The target was a DUF1844 domain-containing protein, with the sequence: MAKEDKKKKKKVTKGDGEDKELKDKFMKENQGGKEEGTRESEEEMIKKLQEEIDKLTTRDIITQMMMSLSSLAYKKMGIPIGVNDKYKDKQQAKLAIDAFDALLKVLMDEISAGEKENLKSSLSNLQINFVKAFS

The starting design was a 78-residue minibinder: SVEEALEELKPFLRRAYEASPDKEELREIAEELREVVREAPESIGISEPMVDDGLRMIESSPPRRAKFLLFSLVLELI

Folding the sequences together gives this model.
Amino acid sequence: MAKEDKKKKKKVTKGDGEDKELKDKFMKENQGGKEEGTRESEEEMIKKLQEEIDKLTTRDIITQMMMSLSSLAYKKMGIPIGVNDKYKDKQQAKLAIDAFDALLKVLMDEISAGEKENLKSSLSNLQINFVKAFS
Amino acid sequence: SVEEALEELKPFLRRAYEASPDKEELREIAEELREVVREAPESIGISEPMVDDGLRMIESSPPRRAKFLLFSLVLELI
């Protein structure tokens, strides 16, 4: 039922008939009645994911941690209003924002100027929304 | 509906995983993701400012980081 013909092939398959044929073969080879698009490659997918993780730098991981902290902070600020009100918690929102700020200070000299400016903008947005949420 | 929006979001996880660390491919996926998020009902609980910030982080990052961040953003949304 949830067979992965949702591969959104209208984008990737636009590239080439060979690529589409290979992907179709891959999907059909796994059809034994229980296949998802990645079934045969489940072990291969895990291996490839592990290889990708092994290439990540500390900068990559810290940036992702900052993204997660931002998500948590907005939730603890009760945003969207009316939806996340039950999660609203000033102290936890402040902690998440303060942690974001601290990690930004650690990253500041390790990332490009463009990345730095975007993260500073994110911190500013978090701080602005914090004041609005708890004023 | 919330269920319809979640069903539209879930395929993005595989797309982010399968994408090359290529900024043009990642940008295309991110733009489609933004559209799905924009049309999602508010009751799904997605914070638009968070998504906007995340997408800017992806756009400003080198390719491998951008791919990882896109994957991570989708995980935050589902």
């Amino acid at each position: 039922m949830a067979k992965e013909d949702k591969k959104k092939k209208k984008k990737v398959t636009k590239g080439d008939g060979e690529d589409k044929e290979l992907k179709d073969k891959f999907m059909k080879e796994n059809q034994g009645g229980k296949e998802e698009g990645t079934r045969e490659s489940e072990e291969e997918m895990i291996k490839k994911l592990q290889e990708e993780i092994d290439k990540l730098t500390t900068r990559d991981i810290i940036t992702q941690m900052m993204m997660s902290l931002s998500s948590l902070a907005y939730k603890k600020m009760g945003i969207p209003i009316g939806v996340n009100d039950k999660y609203k918690d000033k102290q936890q929102a402040k902690l998440a924002i303060d942690a974001f700020d601290a990690l930004l200070k650690v990253l500041m000299d390790e990332i490009s100027a463009g990345e730095k400016e975007n993260l500073k903008s994110s911190l500013s947005n978090l701080q602005i929304n914090f004041v609005k949420a708890f004023s | 509906s919330v269920e319809e929006a979640l069903e539209e979001l879930k395929p993005f996880l595989r797309r982010a995983y399968e994408a090359s660390p290529d900024k043009e491919e990642l940008r295309e996926i991110a733009e489609e993701l933004r559209e799905v998020v924009r049309e999602a009902p508010e009751s799904i609980g997605i914070s638009e400012p968070m998504v906007d910030d995340g997408l800017r982080m992806i756009e400003s990052s080198p390719p491998r980081r951008a791919k990882f961040l896109l994957f991570s953003l989708v995980l935050e949304l589902i």

All structures and binding outcomes described here were predicted by a model, not measured.

The first mutant combined S47F and P62R and was a much poorer predicted binder than the starting design, which remained the parent. Both substitutions lay in binder loops, where Ser47 had rested against target Tyr74 and Pro62 had grazed target Glu115. The mutant could not be placed reliably, so its contacts were unknown. A bulky ring may have crowded the interface, or removing proline may have loosened a loop.

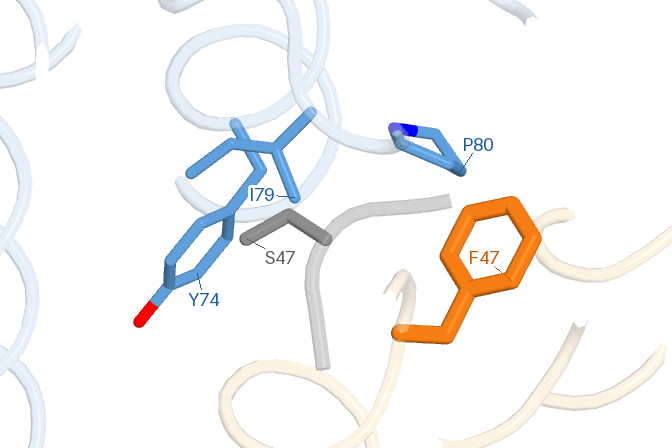
S47F is shown near target Tyr74, Ile79 and Pro80, with the old side chain gray, the new one orange and target residues blue. In every panel, a dashed line is a polar contact in that particular model; the text follows the consensus of the predictions, so the two can differ.

E32D with I46R was predicted to bind far more weakly. Binder position 32 made no lasting contact, and loop residue 46 only brushed target Pro80, adding Ser71 as arginine. The hydrogen bond from binder Glu76 to target Ser71 disappeared, as did packing between binder Leu69 and target Met67. Replacing a hydrophobic side chain with a charged one may have disturbed the loop and its surroundings.

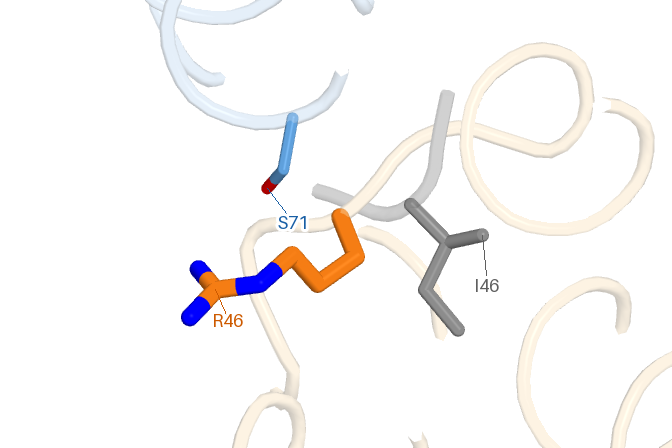
I46R is shown beside target Ser71.

R15P and S60A together gave a predicted loss. In binder helix 3, Ala60 still touched target Glu115 and Asn118 but lacked the hydroxyl that had hydrogen-bonded to the latter. Binder position 15 had no steady partner, although a proline there could have distorted helix 1. The binder shifted on the target, and either substitution might have been responsible.

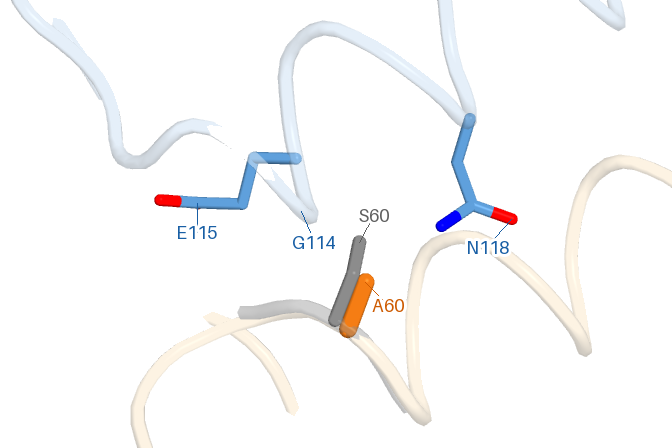
S60A is shown with target Gly114, Glu115 and Asn118.

The mutant carrying D53W and L69Y was much less likely to bind, by the model. Binder Asp53, in helix 3, had lain against target Ser122, while Leu69, in helix 4, had fitted against target Thr63, Gln64 and Met67. No dependable arrangement of the complex emerged, suggesting that at least one site lacked room for a large aromatic ring.

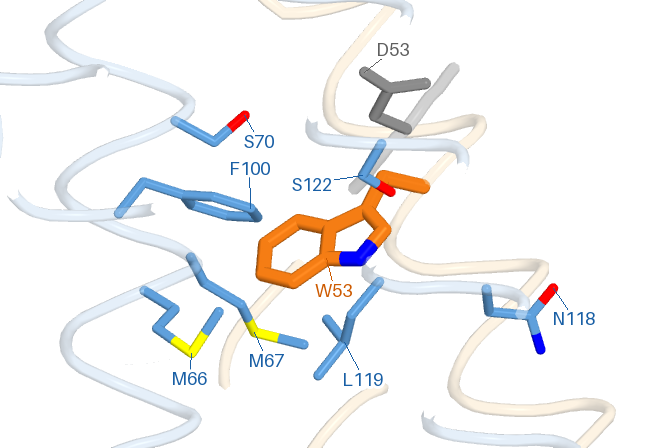
D53W is shown among target residues including Met67, Ser70, Phe100 and Ser122.

Pairing R14K with R65S produced a poorer predicted binder. Neither residue at binder position 14 engaged the target steadily. Arg65, in helix 4, had formed salt bridges with target Asp60 and Glu115, despite the like charge of target Arg59 nearby. Serine managed only a hydrogen bond to Asp60, so the lost reach and positive charge were the likelier cause.

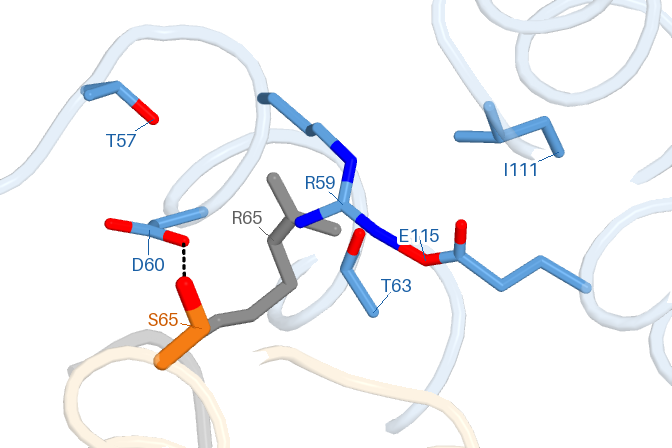
R65S is shown with target Arg59, Asp60, Thr63 and Glu115.

R15F, E32L, R56P and P62A together brought a large predicted loss. Binder positions 15 and 32 had made no stable contacts, Arg56 had skimmed the target around Asn118 and Ser122, and Pro62 had only just reached target Glu115. The model could not position this mutant with confidence. Proline within helix 3 was a plausible culprit because it interrupts backbone hydrogen bonding, but it was not tested alone.

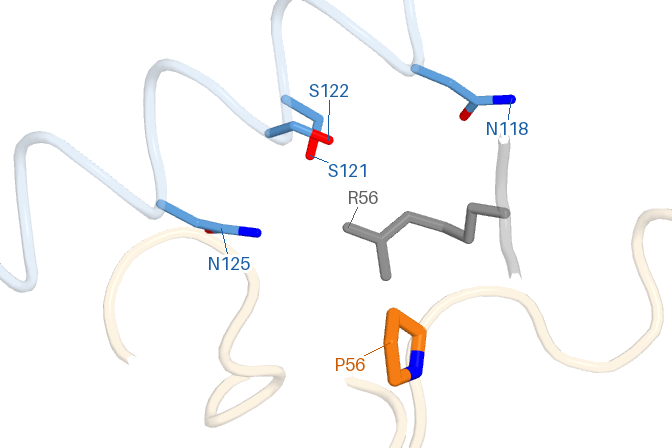
R56P, overlaid on the parent's pose, is shown with target Asn118, Ser121, Ser122 and Asn125.

With E28H and P49D, predicted binding was essentially unchanged, and the parent was kept. Binder position 28, in helix 2, stayed out of contact. In helix 3, Asp49 leaned on target Tyr74 as proline had, suggesting that this contact did not require a nonpolar side chain.

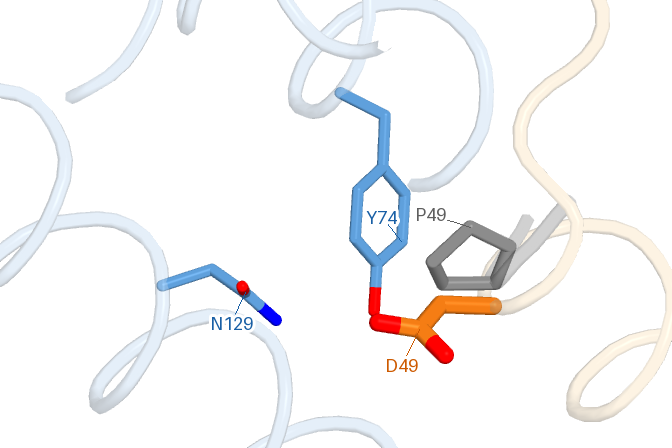
P49D is shown near target Tyr74 and Asn129.

The R14E and D53R mutant was expected to be a weaker binder. Binder Glu14 gained a salt bridge to target Lys34, and residue 53 traded packing against target Ser122 for a hydrogen bond to Ser121. Meanwhile, binder Leu73 lost touch with target Met67. The new polar contacts apparently did not repay the cost of one or both charge reversals.

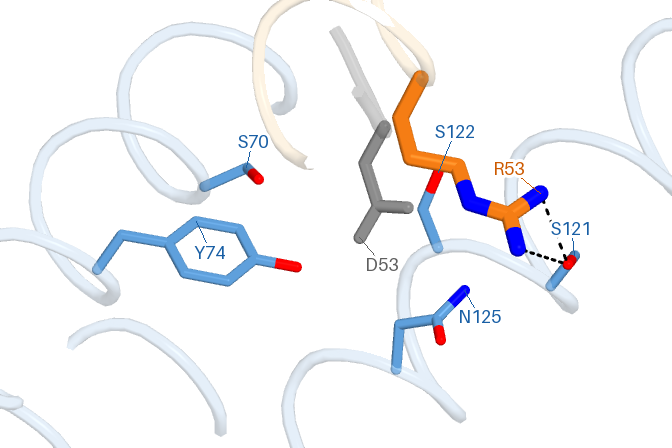
D53R is shown with target Ser70, Tyr74, Ser121, Ser122 and Asn125.

E28A with A40N was less likely to bind, by the model. Neither binder position, one in helix 2 and the other in a loop, held a steady contact before or after. Binder Tyr17 lost its hydrogen bond to the backbone of target Met45, but that had also happened without penalty in the E28H and P49D mutant. The contacts left this result unexplained.

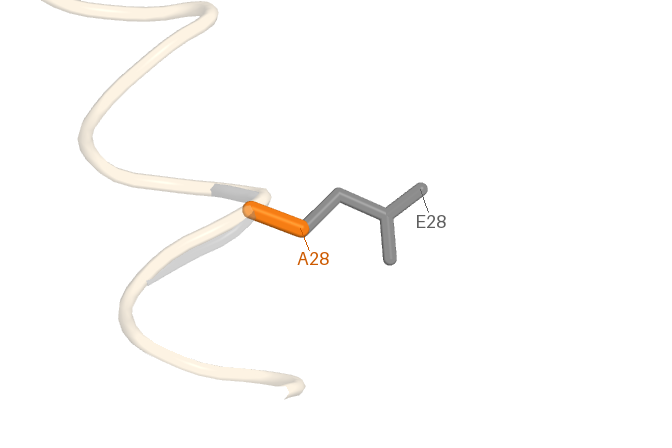
E28A is shown with the parent overlaid on the mutant's pose and no target residue near enough to draw.

R14Q and F68I left predicted binding about level. Binder position 14 again had no regular partner. In helix 4, Phe68 had covered target Leu56, Asp60, Ile61 and Gln64, whereas isoleucine retained Leu56 and Gln64. A smaller hydrophobic side chain thus seemed sufficient, although neither substitution was adopted.

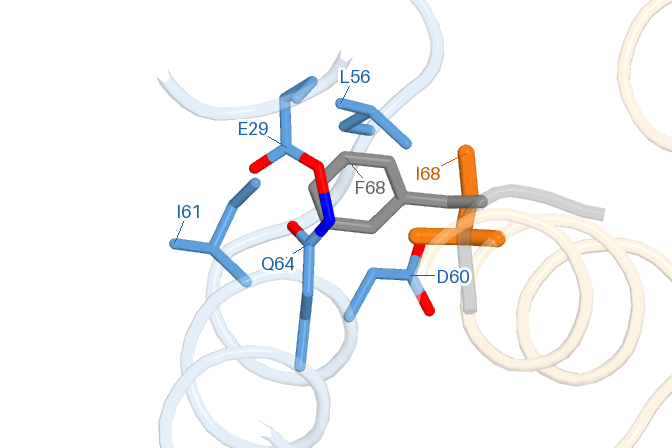
F68I is shown with target Leu56, Asp60, Ile61 and Gln64.

The combination of M57Y and L69Y was predicted to bind far more weakly. Binder Met57, in helix 3, had nestled against target Met67, Phe100 and Leu119, and binder Leu69 had shared that same methionine. The mutant had no trustworthy placement. Both mutants containing L69Y had now behaved this way, which suggested crowding at that position without clearing either accompanying substitution.

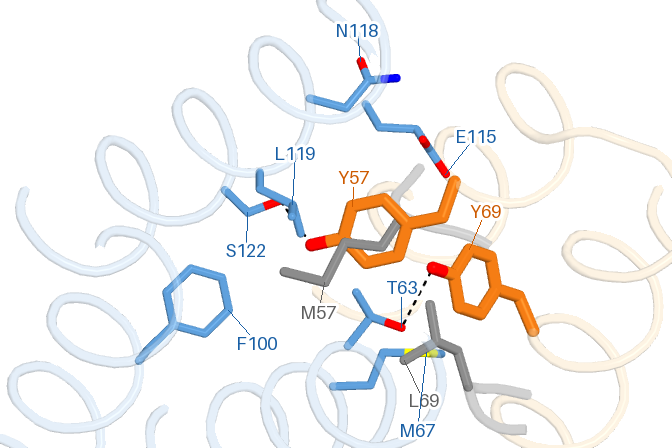
M57Y and L69Y are shown among target residues including Thr63, Met67, Phe100 and Leu119.

E28Y with R56L made no appreciable difference to predicted binding and was not retained. Binder position 28 remained uninvolved, while Leu56 kept only a glancing contact with target Asn118. This tolerance suggested that the earlier mutant containing R56P had suffered from something other than the missing arginine.

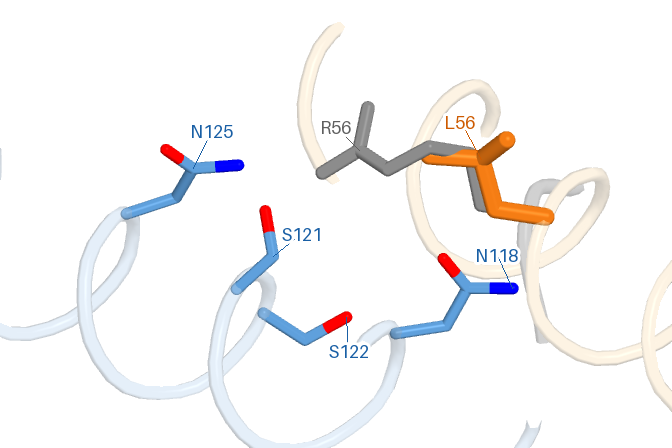
R56L is shown beside target Asn118, Ser121, Ser122 and Asn125.

Y17V and S47D yielded a comparable predicted binder, so the starting design remained the parent. In helix 1, Val17 could not reproduce tyrosine's hydrogen bond to the target backbone, but it lay against target Met45, Lys48 and Leu49. Binder Asp47 kept target Tyr74 and added Ile79 and Pro80. Gains and losses may have balanced.

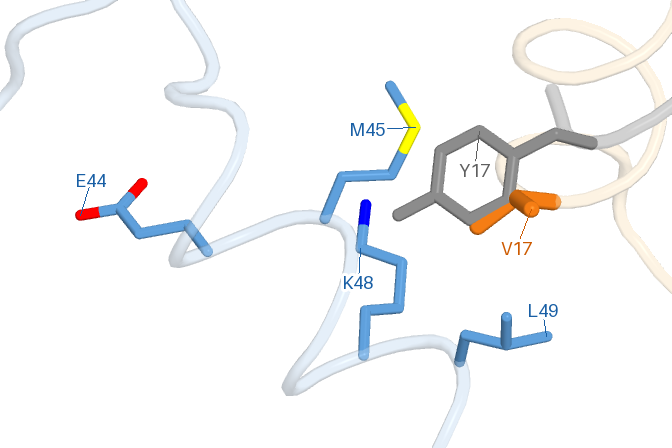
Y17V is shown with target Glu44, Met45, Lys48 and Leu49.

The S60Y and S72N mutant was predicted to bind more tightly and became the parent. Binder Tyr60 gave up serine's hydrogen bond but spread across target Gly114, Glu115 and Asn118, while Asn72 in helix 4 preserved the contact with target Gln64. Hydrogen bonds also appeared from binder Asp53 to target Ser70 and Ser122, and from binder Arg56 to target Asn118. A glycine leaves open surface on a helix, which may have suited the flat ring, although neither substitution was isolated.

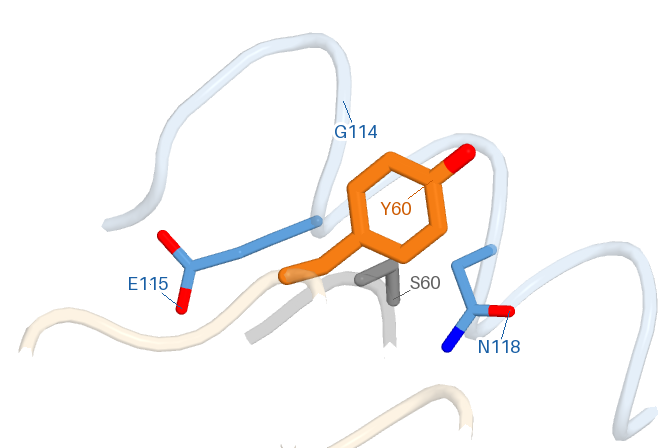
S60Y is shown with target Gly114, Glu115 and Asn118.

Adding G54Q and F71Y gave a predicted gain, and both were carried forward. In helix 3, Gly54 had scarcely reached target Met67, whereas glutamine lay against it and hydrogen-bonded to its backbone. In helix 4, Tyr71 met target Leu22, where phenylalanine had lacked a steady partner. Binder Asp53 also switched its hydrogen bonding to target Asn125. Glutamine may have both filled a gap and steadied its own helix.

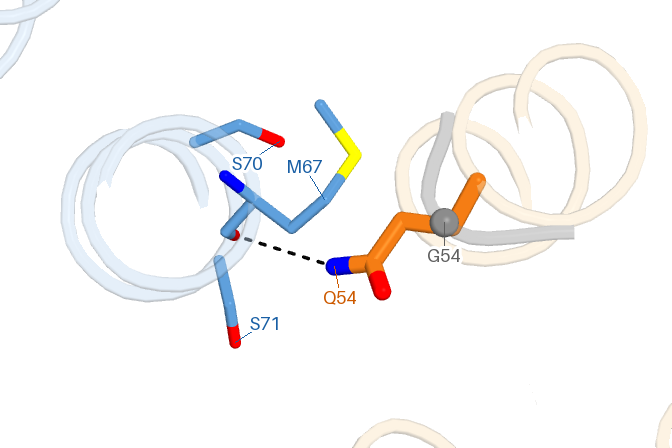
G54Q is shown beside target Met67, Ser70 and Ser71.

S43E with the reversion Y71F was expected to bind about as well as the new parent, which was kept. Binder loop position 43 grazed target Val83 with either side chain, and Phe71 let go of target Leu22. That pointed to Gln54 as the main source of the preceding gain, provided that Glu43 was not masking a loss.

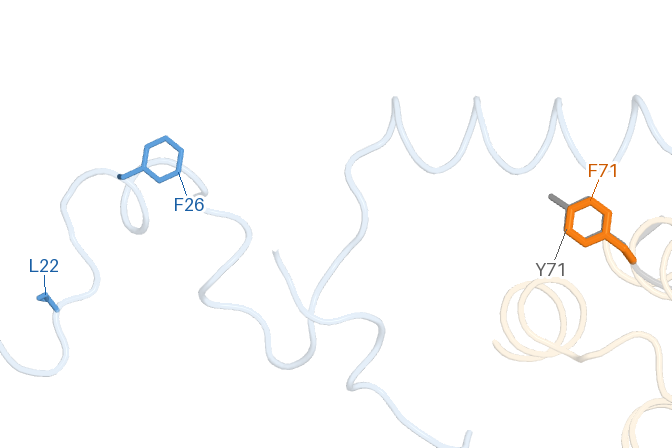
Y71F is shown near target Leu22 and Phe26.

Y17V, P49Q, R56N and L75M together made a better predicted binder, and all were retained. Binder Tyr17 had touched target Phe26 in the parent, and valine added Met45 and Leu49. Binder Gln49 kept target Tyr74 and reached Asn125, while Met75 in helix 4 kept target Lys25 and gained Leu22. Binder Asn56 lost arginine's hydrogen bond to target Asn118. Broader packing may have outweighed that loss, but no single substitution could be credited.

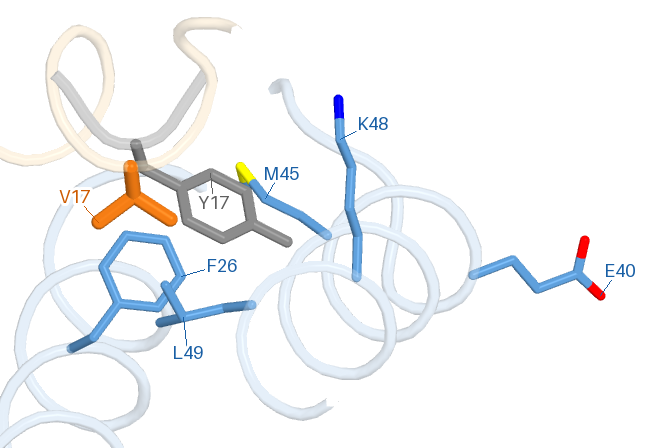
Y17V is shown with target Phe26, Met45, Lys48 and Leu49.

This mutant was the best design overall and was expected to be a much stronger binder than the starting design, with a confidently modelled interface. It carried Y17V, P49Q, G54Q, R56N, S60Y, F71Y, S72N and L75M: SVEEALEELKPFLRRAVEASPDKEELREIAEELREVVREAPESIGISEQMVDDQLNMIEYSPPRRAKFLLYNLVMELI

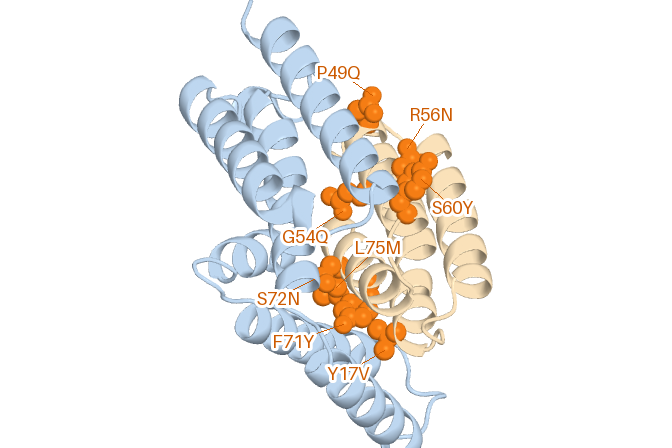
The final complex is shown with the target pale blue, the binder pale orange and side chains that differ from the start as orange spheres.

The predictions favored an interface carried by binder helices 3 and 4. At its center were nonaromatic hydrophobic residues, Met57 against target Met67 and Leu119, and Leu69 against target Thr63 and Gln64. Beside them, a long, positive side chain at binder position 65 bridged target Asp60 and Glu115. Predicted gains accompanied a glutamine at binder position 54 that reached the target backbone and an aromatic ring at 60 over target Gly114. Hydrophobic side chains at binder positions 17, 68 and 75 extended the packing to target Leu22, Phe26, Met45, Leu49 and Leu56, while binder position 49 accepted polar residues against target Tyr74.

The substitutions to avoid were all made in combination, so their individual costs remained inferences. The predictions disfavored mutants with large rings at binder positions 47, 53, 57 or 69, arginine at 46 or 53, a short neutral residue at 65, a replacement for Pro62, or a new proline within a helix.